Mutating an antibody Fv against a DUF2284 domain-containing protein

The target was a DUF2284 domain-containing protein from the Microgenomates group, possibly just one domain of it: MDKNSILHQINIDFFILSATVVQDLKMIALCRSPYYKHPIGCPNWDHKDGCPPHTKRFLSVYEPTVYIAIARLDFGKYLKLKEKIHPGWTEKALKNPRHWQGHLRAALRNFLTPDKIHTGFEIVKNAEAMGINLFETCANAGFVLERDPKNYVCHLNLLAKPTTPHRVVFCFVAPCHSVTVPHTLSFSTDYNLTNGSY

The starting antibody Fv was: VH: EVKLEESGGGLVQPGGSMKLSCATSGFLTMPPFMDWVRQSPEKGLEWVAEIQDLVFKYATYYAESVKGRFTISRDDSKRRVYLQMNTLRAEDTGIYYCTGSTFLSSILEYWGQGTLVTVSA VL: DVVMTQTPLSLPVSLGNQASISCRSSQSLLDSDGFNYLHWYLQKPGQSPKLLIYKASFRDSGVPDRFSGSGSGTDFTLKISRVEAEDLGVYFCSQSLQYPYTFGSGTKLEIK

In silico complex, binder last:
């Protein structure tokens, strides 16, 4: 109840940037990194075709120039309002992504309607699992993410064009980041969201 | 607020040259597609040229009537689009509009106020 | 080139009445993405064109809901449910499916 009331009071800003992706193969290994409720990393590792080690490299499927679609939440305002409702909560509990990340994902999905997108582009939600450093890719496009999640958190999707006719893959599963640590942890500030720390 | 402002129009003799400039402001990033459209009493609205962004490898397209004579270019760091017009003809006379869009689609959403180009002896 | 034909060329209407403008293209404007690349513009006297409707039926931001677009393929219609004085001007349809982009000749909306 109060979660929806708080989020309704907070603006979400939207951005679309053009960029050349930054390949960084260590991003694939982040699916093995421990995070909240998953001490061995992504539970889908090696269990689904869309997850590492089965995930194809981004540049083997997509053109290197992309759009970055960003939904940004005023996290500072969110935390202040949340703390008033839950004054006994720790900072880790107040920042728990389960309370706000779905709101950002929905906002970005509603912003990216098909009527606004050029034909031939796909929404890519698992680019880090495909070896892309989204933090550096955004920085090179002039969008610098906060190192410490004090003011803003973001949810990002890439819009990318396949390099050849895209084969229909037989993997119909969510990206390995979709369980409890979605892409928002990759695009937020460094500390509380990238590593799943609570 | 998005604004587009054309400049560089005026009177020019047939065979002459002219360069139009379009200053953009209010876009968070330069539009994927920037176009020039001209308007005359005889031909109405006539699309002239388009230049695309990095994602489309800065591709350019021209109306057949201007191909080889006109060159569209962009400088995203200066937030400007240009139209270099060479070998001007009387039929190039008209109001030239710069257009852009916040969409990731080929839609002419925002238009400037236009700059008049008159090609007359 | 895709030829865009508008009818009527002049449309006198009383304030508060409905207006309807037709646009026909010489080729289908329906793309494989399921959208029609047909757009409607209004040029008020002394102004540049302004986008009203994109992709046949979507209103641009800030466009009143009395404006609606419909149609698919080659036949398209712009309707104004209750004409107001601020709606005066020349209405253009255009296509952006194929280069060169092309425009209709315009429909002048006039108040009787």
């Amino acid at each position: 109840m109060d979660k929806n009331s708080i989020l309704h009071q907070i603006n979400i800003d939207f951005f679309i940037l053009s960029a050349t992706v930054v390949q960084d193969l260590k991003m694939i290994a982040l699916c093995r990194s421990p995070y909240y409720k998953h001490p061995i990393g992504c539970p889908n590792w090696d269990h689904k075709d869309g997850c590492p080690p089965h995930t194809k490299r981004f540049l083997s499927v997509y053109e290197p120039t992309v759009y970055i679609a960003i939904a940004r939440l005023d996290f500072g305002k969110y935390l202040k309002l949340k703390e008033k409702i839950h004054p006994g909560w720790t900072e880790k509990a107040l920042k728990n992504p389960r309370h706000w990340q779905g709101h950002l994902r929905a906002a970005l999905r509603n912003f990216l309607t098909p009527d606004k997108i050029h034909t031939g582009f796909e929404i890519v939600k698992n680019a880090e699992a495909m070896g892309i450093n989204l933090f550096e890719t955004c920085a090179n496009a002039g969008f610098v993410l906060e190192r410490d999640p004090k003011n803003y958190v973001c949810h990002l999707n890439l819009l990318a064009k396949p390099t050849t006719p895209h084969r229909v893959v037989f993997c119909f599963v969510a990206p390995c980041h979709s369980v409890t640590v979605p892409h928002t942890l990759s695009f937020s500030t460094d500390y509380n969201l990238t590593n799943g720390s609570y | 607020e998005v604004k587009l402002e054309e400049s560089g129009g005026g009177l020019v003799q047939p065979g002459g040259s002219m360069k139009l400039s379009c200053a953009t402001s209010g876009f968070l990033t330069m539009p994927p597609f920037m176009d020039w459209v001209r308007q005359s009493p005889e031909k109405g609205l006539e699309w002239v040229a388009e230049i695309q962004d990095l994602v489309f490898k800065y591709a350019t397209y021209y109306a057949e009537s201007v191909k080889g004579r006109f060159t569209i270019s962009r400088d995203d760091s200066k937030r400007r689009v240009y139209l270099q017009m060479n070998t001007l003809r009387a039929e190039d006379t008209g109001i030239y509009y710069c257009t852009g869009s916040t969409f990731l689609s080929s839609i002419l959403e925002y238009w400037g106020q236009g700059t008049l180009v008159t090609v007359s002896a | 080139d895709v030829v865009m034909t508008q009818t009527p060329l002049s449309l006198p209407v009383s304030l508060g009445n409905q207006a309807s403008i037709s646009c026909r293209s010489s080729q289908s404007l329906l793309d494989s993405d399921g959208f029609n690349y047909l757009h409607w513009y209004l040029q008020k006297p002394g102004q540049s064109p302004k986008l009203l409707i994109y992709k046949a039926s979507f209103r641009d931001s800030g466009v009143p809901d009395r404006f609606s677009g419909s149609g698919s393929g080659t036949d398209f219609t712009l309707k104004i449910s209750r004409v107001e004085a601020e709606d005066l001007g020349v209405y253009f349809c255009s296509q952006s499916l194929q280069y060169p982009y092309t425009f209709g000749s315009g429909t002048k909306l006039e108040i009787k």

All structures and outcomes here were computed, so they describe predicted interface quality and nothing measured. Numbering runs sequentially along each chain, without an antibody scheme. Antibody residues are marked heavy or light, and all others belong to the target.

The site combined strands (target F14 to T20 and T65 to Y67) with a helix and loop running from F111 to F121. At the start, heavy CDR2 lay against T65, Y67 and F121, while heavy L104 in CDR3 made backbone hydrogen bonds with K116 and H118. Light F35, Y54, K55 and F58 gathered around target D115.

The first mutant, V to Y at heavy position 55 with F to M at light position 35, came out far behind the start in the prediction. The valine had sat against T65, V66, Y67 and F121, and the phenylalanine against P114 and D115. The mutant could not be placed reliably on the target. Tyrosine may have been too bulky, but the loss of the light chain ring could also have been responsible.

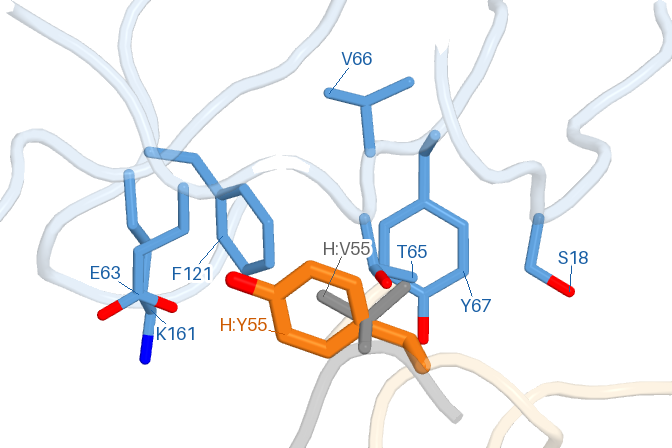
V to Y at heavy position 55 near target T65, V66, Y67 and F121, with the old side chain gray, the new one orange and target residues blue. Throughout, dashed lines are the polar contacts of just the one model drawn; the text goes by what most predictions agree on, which may be fewer bonds.

Changing L to Y at heavy position 28 and L to I at heavy position 104 was predicted to be harmless, with no clear gain. In CDR1, tyrosine rested on F15, where leucine had only grazed F14 and F15. In CDR3, isoleucine kept the backbone hydrogen bonds and the contacts with I16 and Y67, trading L159 for F121, as might be expected of a similar side chain. The start remained the working design.

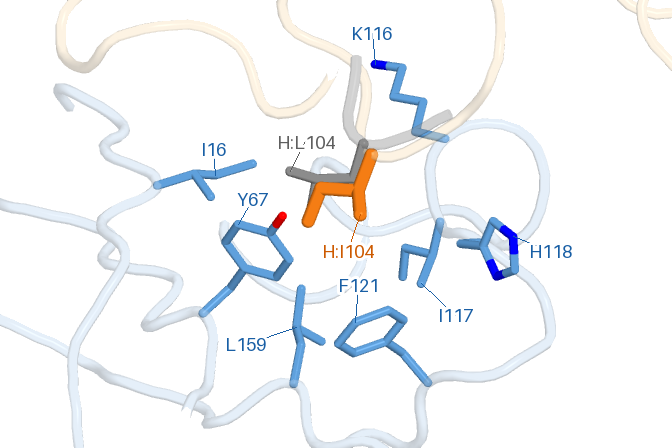
L to I at heavy position 104, among target I16, Y67, K116, H118, F121 and L159.

Next came D to N at heavy position 53 with D to A at light position 33, which was predicted to diminish binding sharply. The heavy aspartate had hydrogen bonded to Y67 and the light one to T119. No dependable binding arrangement emerged. Asparagine is a weaker acceptor than aspartate and the alanine side chain cannot hydrogen bond, so either polar contact may have suffered.

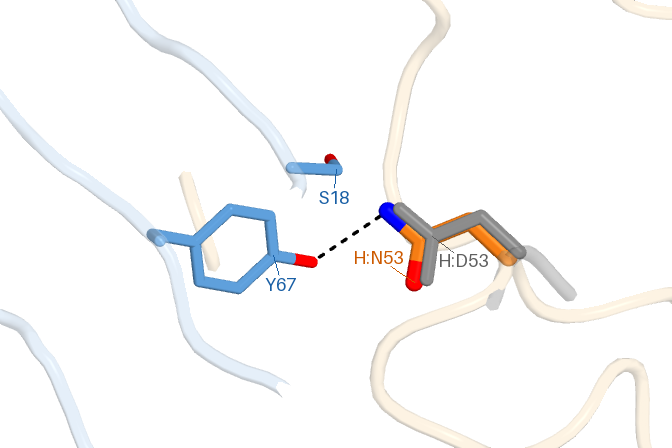
D to N at heavy position 53, beside target S18 and Y67.

A mutant with L to F at heavy position 28 and T to L at heavy position 102 came out ahead in the prediction. The phenylalanine lay against F15, L17 and F143, a hydrophobic patch that leucine had hardly used. Heavy L102 only brushed K116, where threonine had made no lasting contact, but its neighbour heavy F103 gained I16, F111 and L112. Better burial of both rings was a plausible explanation, though neither mutation was tested alone. This became the working design.

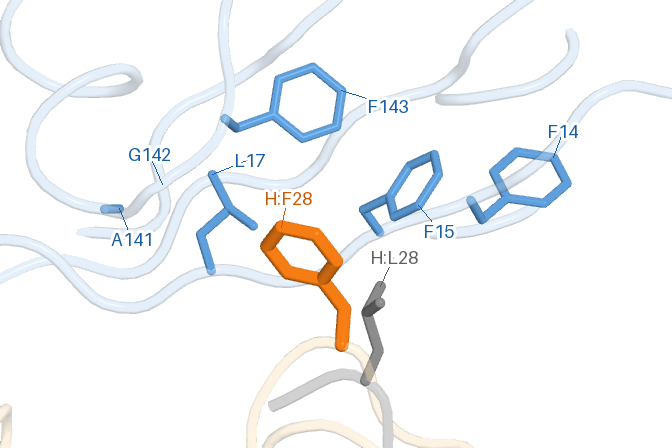
L to F at heavy position 28, with target F14, F15, L17 and F143.

Against that design, F to P at heavy position 28 plus S to T at heavy position 106 was predicted to be harmful. Proline kept F15 but lost L17 and F143, and heavy T29 lost a hydrogen bond to the I16 backbone. Neither residue at heavy position 106 engaged the target consistently.

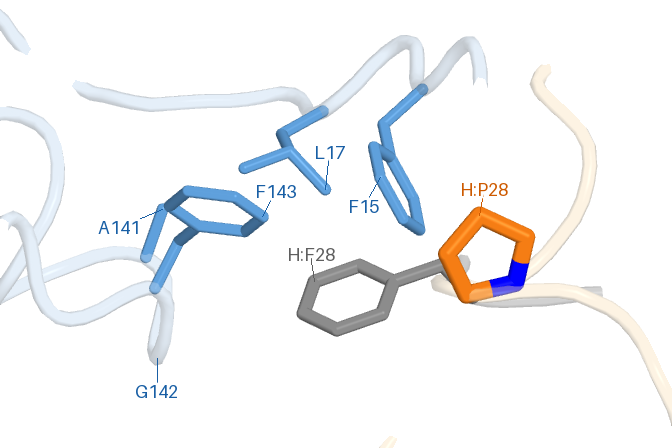
F to P at heavy position 28 in the double mutant, near target F15, L17 and F143.

On its own, F to P at heavy position 28 also came out behind in the prediction. Again only F15 remained of the ring's contacts. The proline was therefore enough to cause a loss, probably because it was too short to span the patch, although its constrained backbone could have contributed.

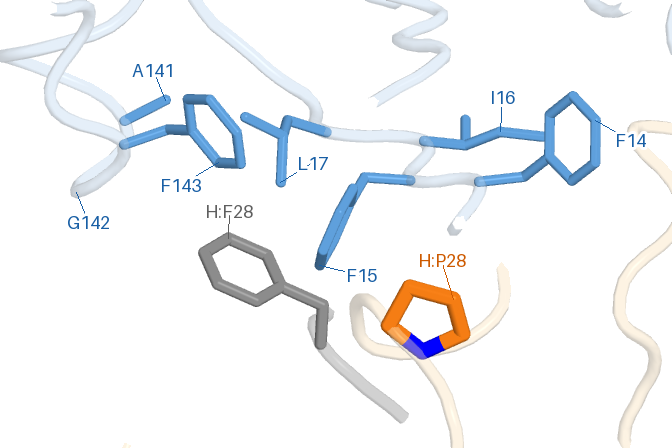
F to P at heavy position 28 alone, with target F14 to L17 and A141 to F143.

One residue along, T to F at heavy position 29 was predicted to diminish binding. The new ring reached L17 and A141, but the threonine's hydrogen bond to the I16 backbone was gone. Extra hydrophobic contact apparently did not make up for removing a polar partner from that strand.

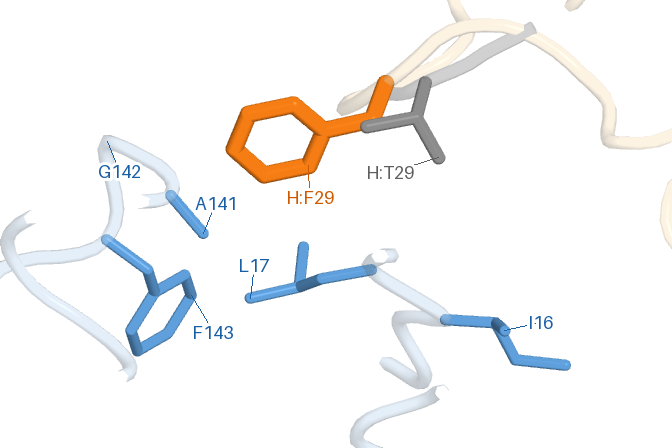
T to F at heavy position 29, next to target I16, L17 and A141.

The pairing of F to T at heavy position 28 with F to Y at light position 58 fell far behind in the prediction. Threonine, like proline, reached only F15. Tyrosine still lay against D115 as phenylalanine had, while heavy F103 lost I16 and L112. Uncovering the hydrophobic patch probably mattered, but any cost of the added hydroxyl on the light chain could not be separated out.

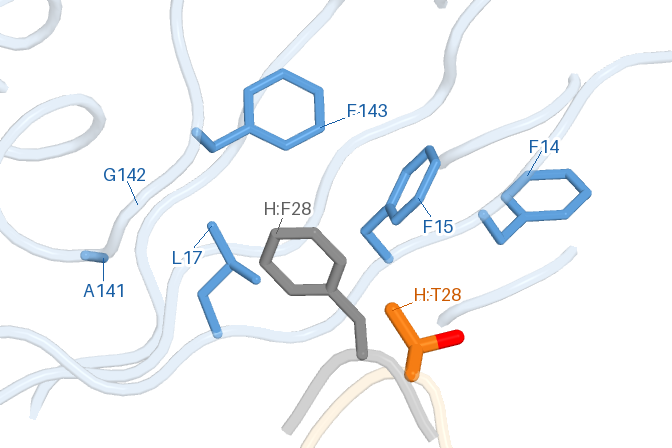
F to T at heavy position 28, facing target F15, L17 and F143.

The single mutation F to A at light position 58 was predicted to be very harmful. Alanine no longer held contact with D115, and on the other chain heavy F103 came away from I16, F111 and L112. This suggested that the light CDR2 ring helped seat the whole Fv, beyond covering its one target neighbour.

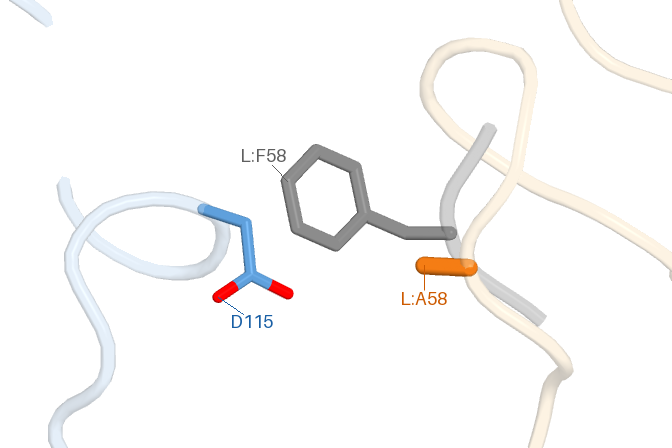
F to A at light position 58, beside target D115.

With L to H at heavy position 104 and Y to H at light position 37, the mutant came out about level in the prediction. The leucine had touched Y67, I117 and L159 and made backbone hydrogen bonds with K116 and H118. Histidine instead leaned on K116 and hydrogen bonded to the D115 backbone, perhaps an even trade. Light position 37 lost only a glancing contact with T119. Neither mutation was kept.

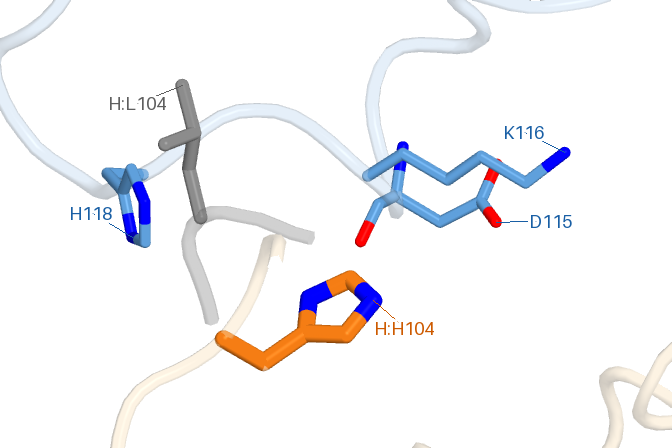
L to H at heavy position 104 near target D115, K116 and H118, with the old binder overlaid on the new pose.

Combining F to I at light position 35 with K to N at light position 55 was predicted to diminish binding severely. The ring had covered P114 and D115, and the lysine had lain along D115 and hydrogen bonded to its backbone. The mutant gave no trustworthy complex to inspect. Both replacements had less reach, which may have loosened the hold on this helix.

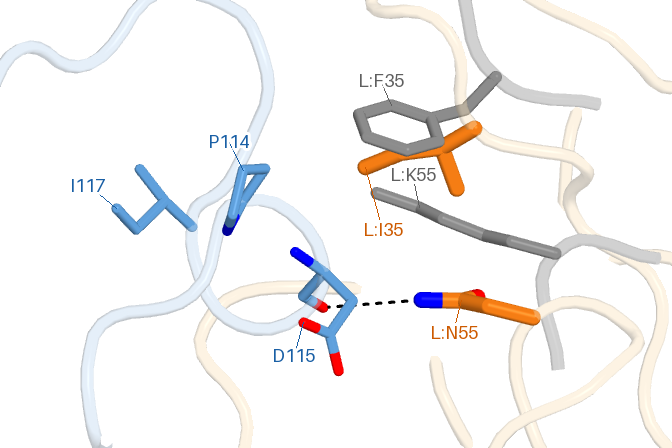
F to I at light position 35 and K to N at light position 55, around target P114, D115 and I117.

Another double mutant, V to T at heavy position 55 and L to Y at heavy position 104, came out far behind in the prediction. Its placement was also too uncertain to read new contacts. Threonine would have put a hydroxyl where valine met V66, Y67 and F121, and tyrosine would have needed more room than leucine near Y67 and I117. Since heavy position 104 had tolerated other residues, the valine was a reasonable suspect, but crowding by tyrosine remained possible.

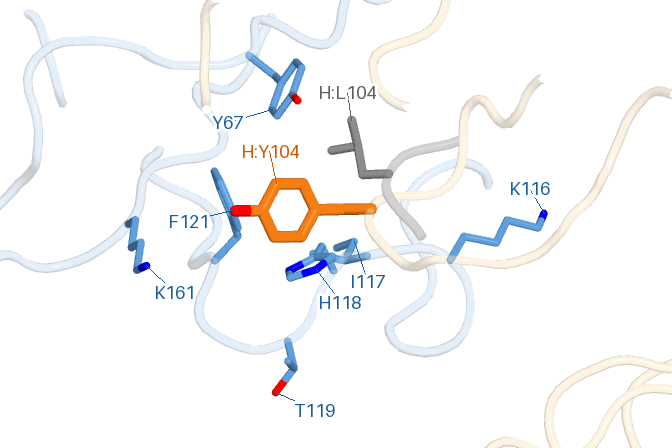
L to Y at heavy position 104, overlaid on the earlier design's pose, with target Y67, K116, I117, H118 and F121.

Together, L to G at heavy position 54 and D to N at light position 33 were predicted to be harmless, leaving binding about unchanged. Glycine gave up the leucine's contact with T65. Asparagine hydrogen bonded to T119, which aspartate had simply rested against in the working design, so a negative charge seemed unnecessary there. The working design stayed as it was.

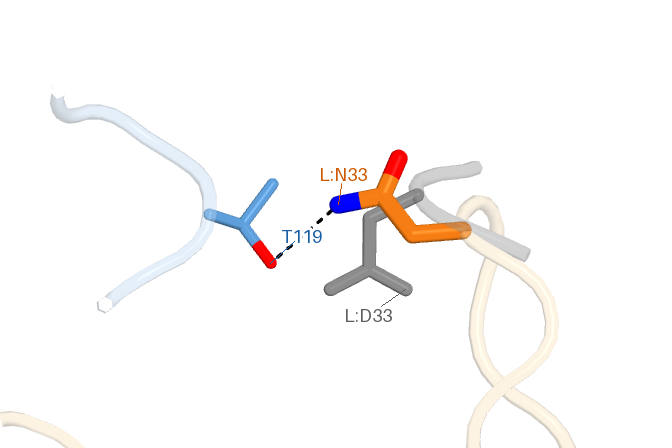
D to N at light position 33, next to target T119.

Nearby in light CDR1, D to H at position 31 was predicted to boost binding. Aspartate had made no persistent contact, whereas histidine settled against T119. The larger ring probably bridged a gap that the short carboxylate could not. This mutation joined the working design.

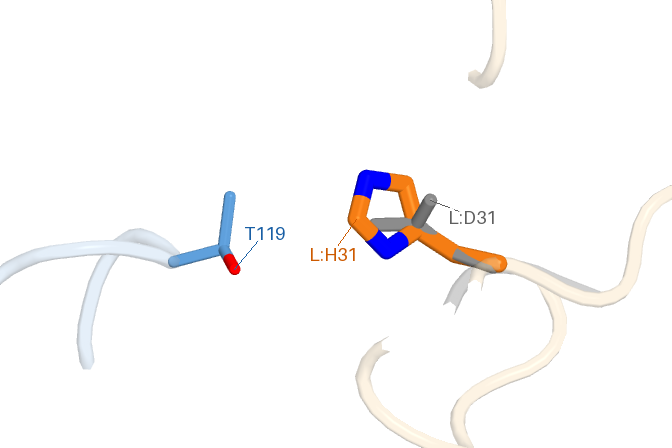
D to H at light position 31 beside target T119, with the old binder overlaid on the new pose.

Adding P to H at heavy position 32 and F to W at heavy position 33 was predicted to be helpful. Histidine kept the proline's contact with Y67, and also touched I16 and hydrogen bonded to its backbone, while heavy T29 lost its own bond there. Tryptophan lay on H118 as phenylalanine had. Heavy L54 gained A19, and heavy F103 gained F14 and F15 while leaving K116. Broader coverage of the strand may explain the gain, which belonged to the pair. Both were kept.

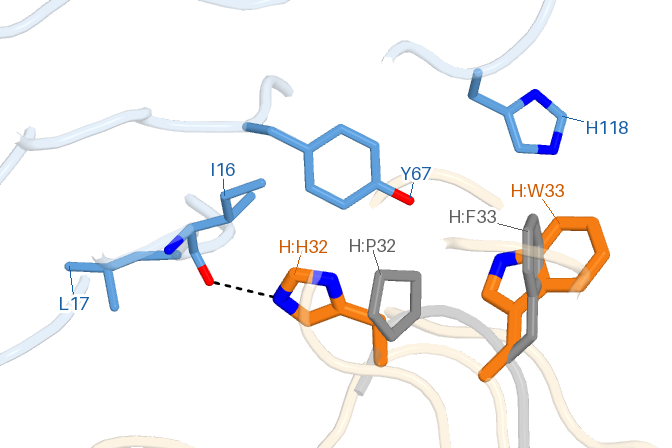
P to H at heavy position 32 and F to W at heavy position 33, with target I16, L17, Y67 and H118.

That mutant was the best overall and came out far ahead of the start in the prediction. Its new residues were heavy F28, H32, W33 and L102, and light H31.

The final sequence was: VH: EVKLEESGGGLVQPGGSMKLSCATSGFFTMPHWMDWVRQSPEKGLEWVAEIQDLVFKYATYYAESVKGRFTISRDDSKRRVYLQMNTLRAEDTGIYYCTGSLFLSSILEYWGQGTLVTVSA VL: DVVMTQTPLSLPVSLGNQASISCRSSQSLLHSDGFNYLHWYLQKPGQSPKLLIYKASFRDSGVPDRFSGSGSGTDFTLKISRVEAEDLGVYFCSQSLQYPYTFGSGTKLEIK

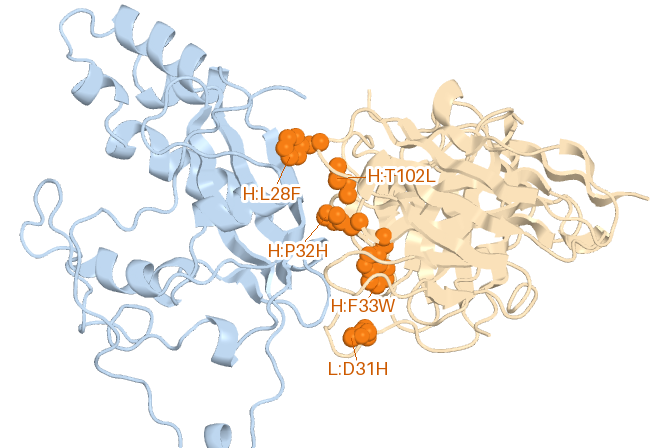
The whole final complex, with the target pale blue, the binder pale orange and side chains that differ from the start as orange spheres.

On the strand side of this target, the predictions favored a large hydrophobic ring at heavy position 28, with phenylalanine spanning F15, L17 and F143 where tyrosine reached only F15. They also favored a hydrogen bond partner for the I16 backbone, supplied first by heavy T29 and later by heavy H32, which arrived with heavy W33 on H118. Heavy F103 covered the hydrophobic surface around I16 and F111, while heavy D53, V55 and F56 gave target Y67 a hydrogen bond and nonpolar neighbours.

On the helix and loop side, they favored keeping light F58 against D115, alongside light F35, Y54 and K55, and meeting T119 with light H31 and a polar residue at light position 33. The clearest things to avoid were proline at heavy position 28, phenylalanine at heavy position 29 and alanine at light position 58. Mutations at heavy positions 53 and 55 and light positions 35 and 55 looked risky, but were only tried in pairs. Heavy positions 54 and 104 appeared more forgiving, though no mutant changing them was predicted to boost binding.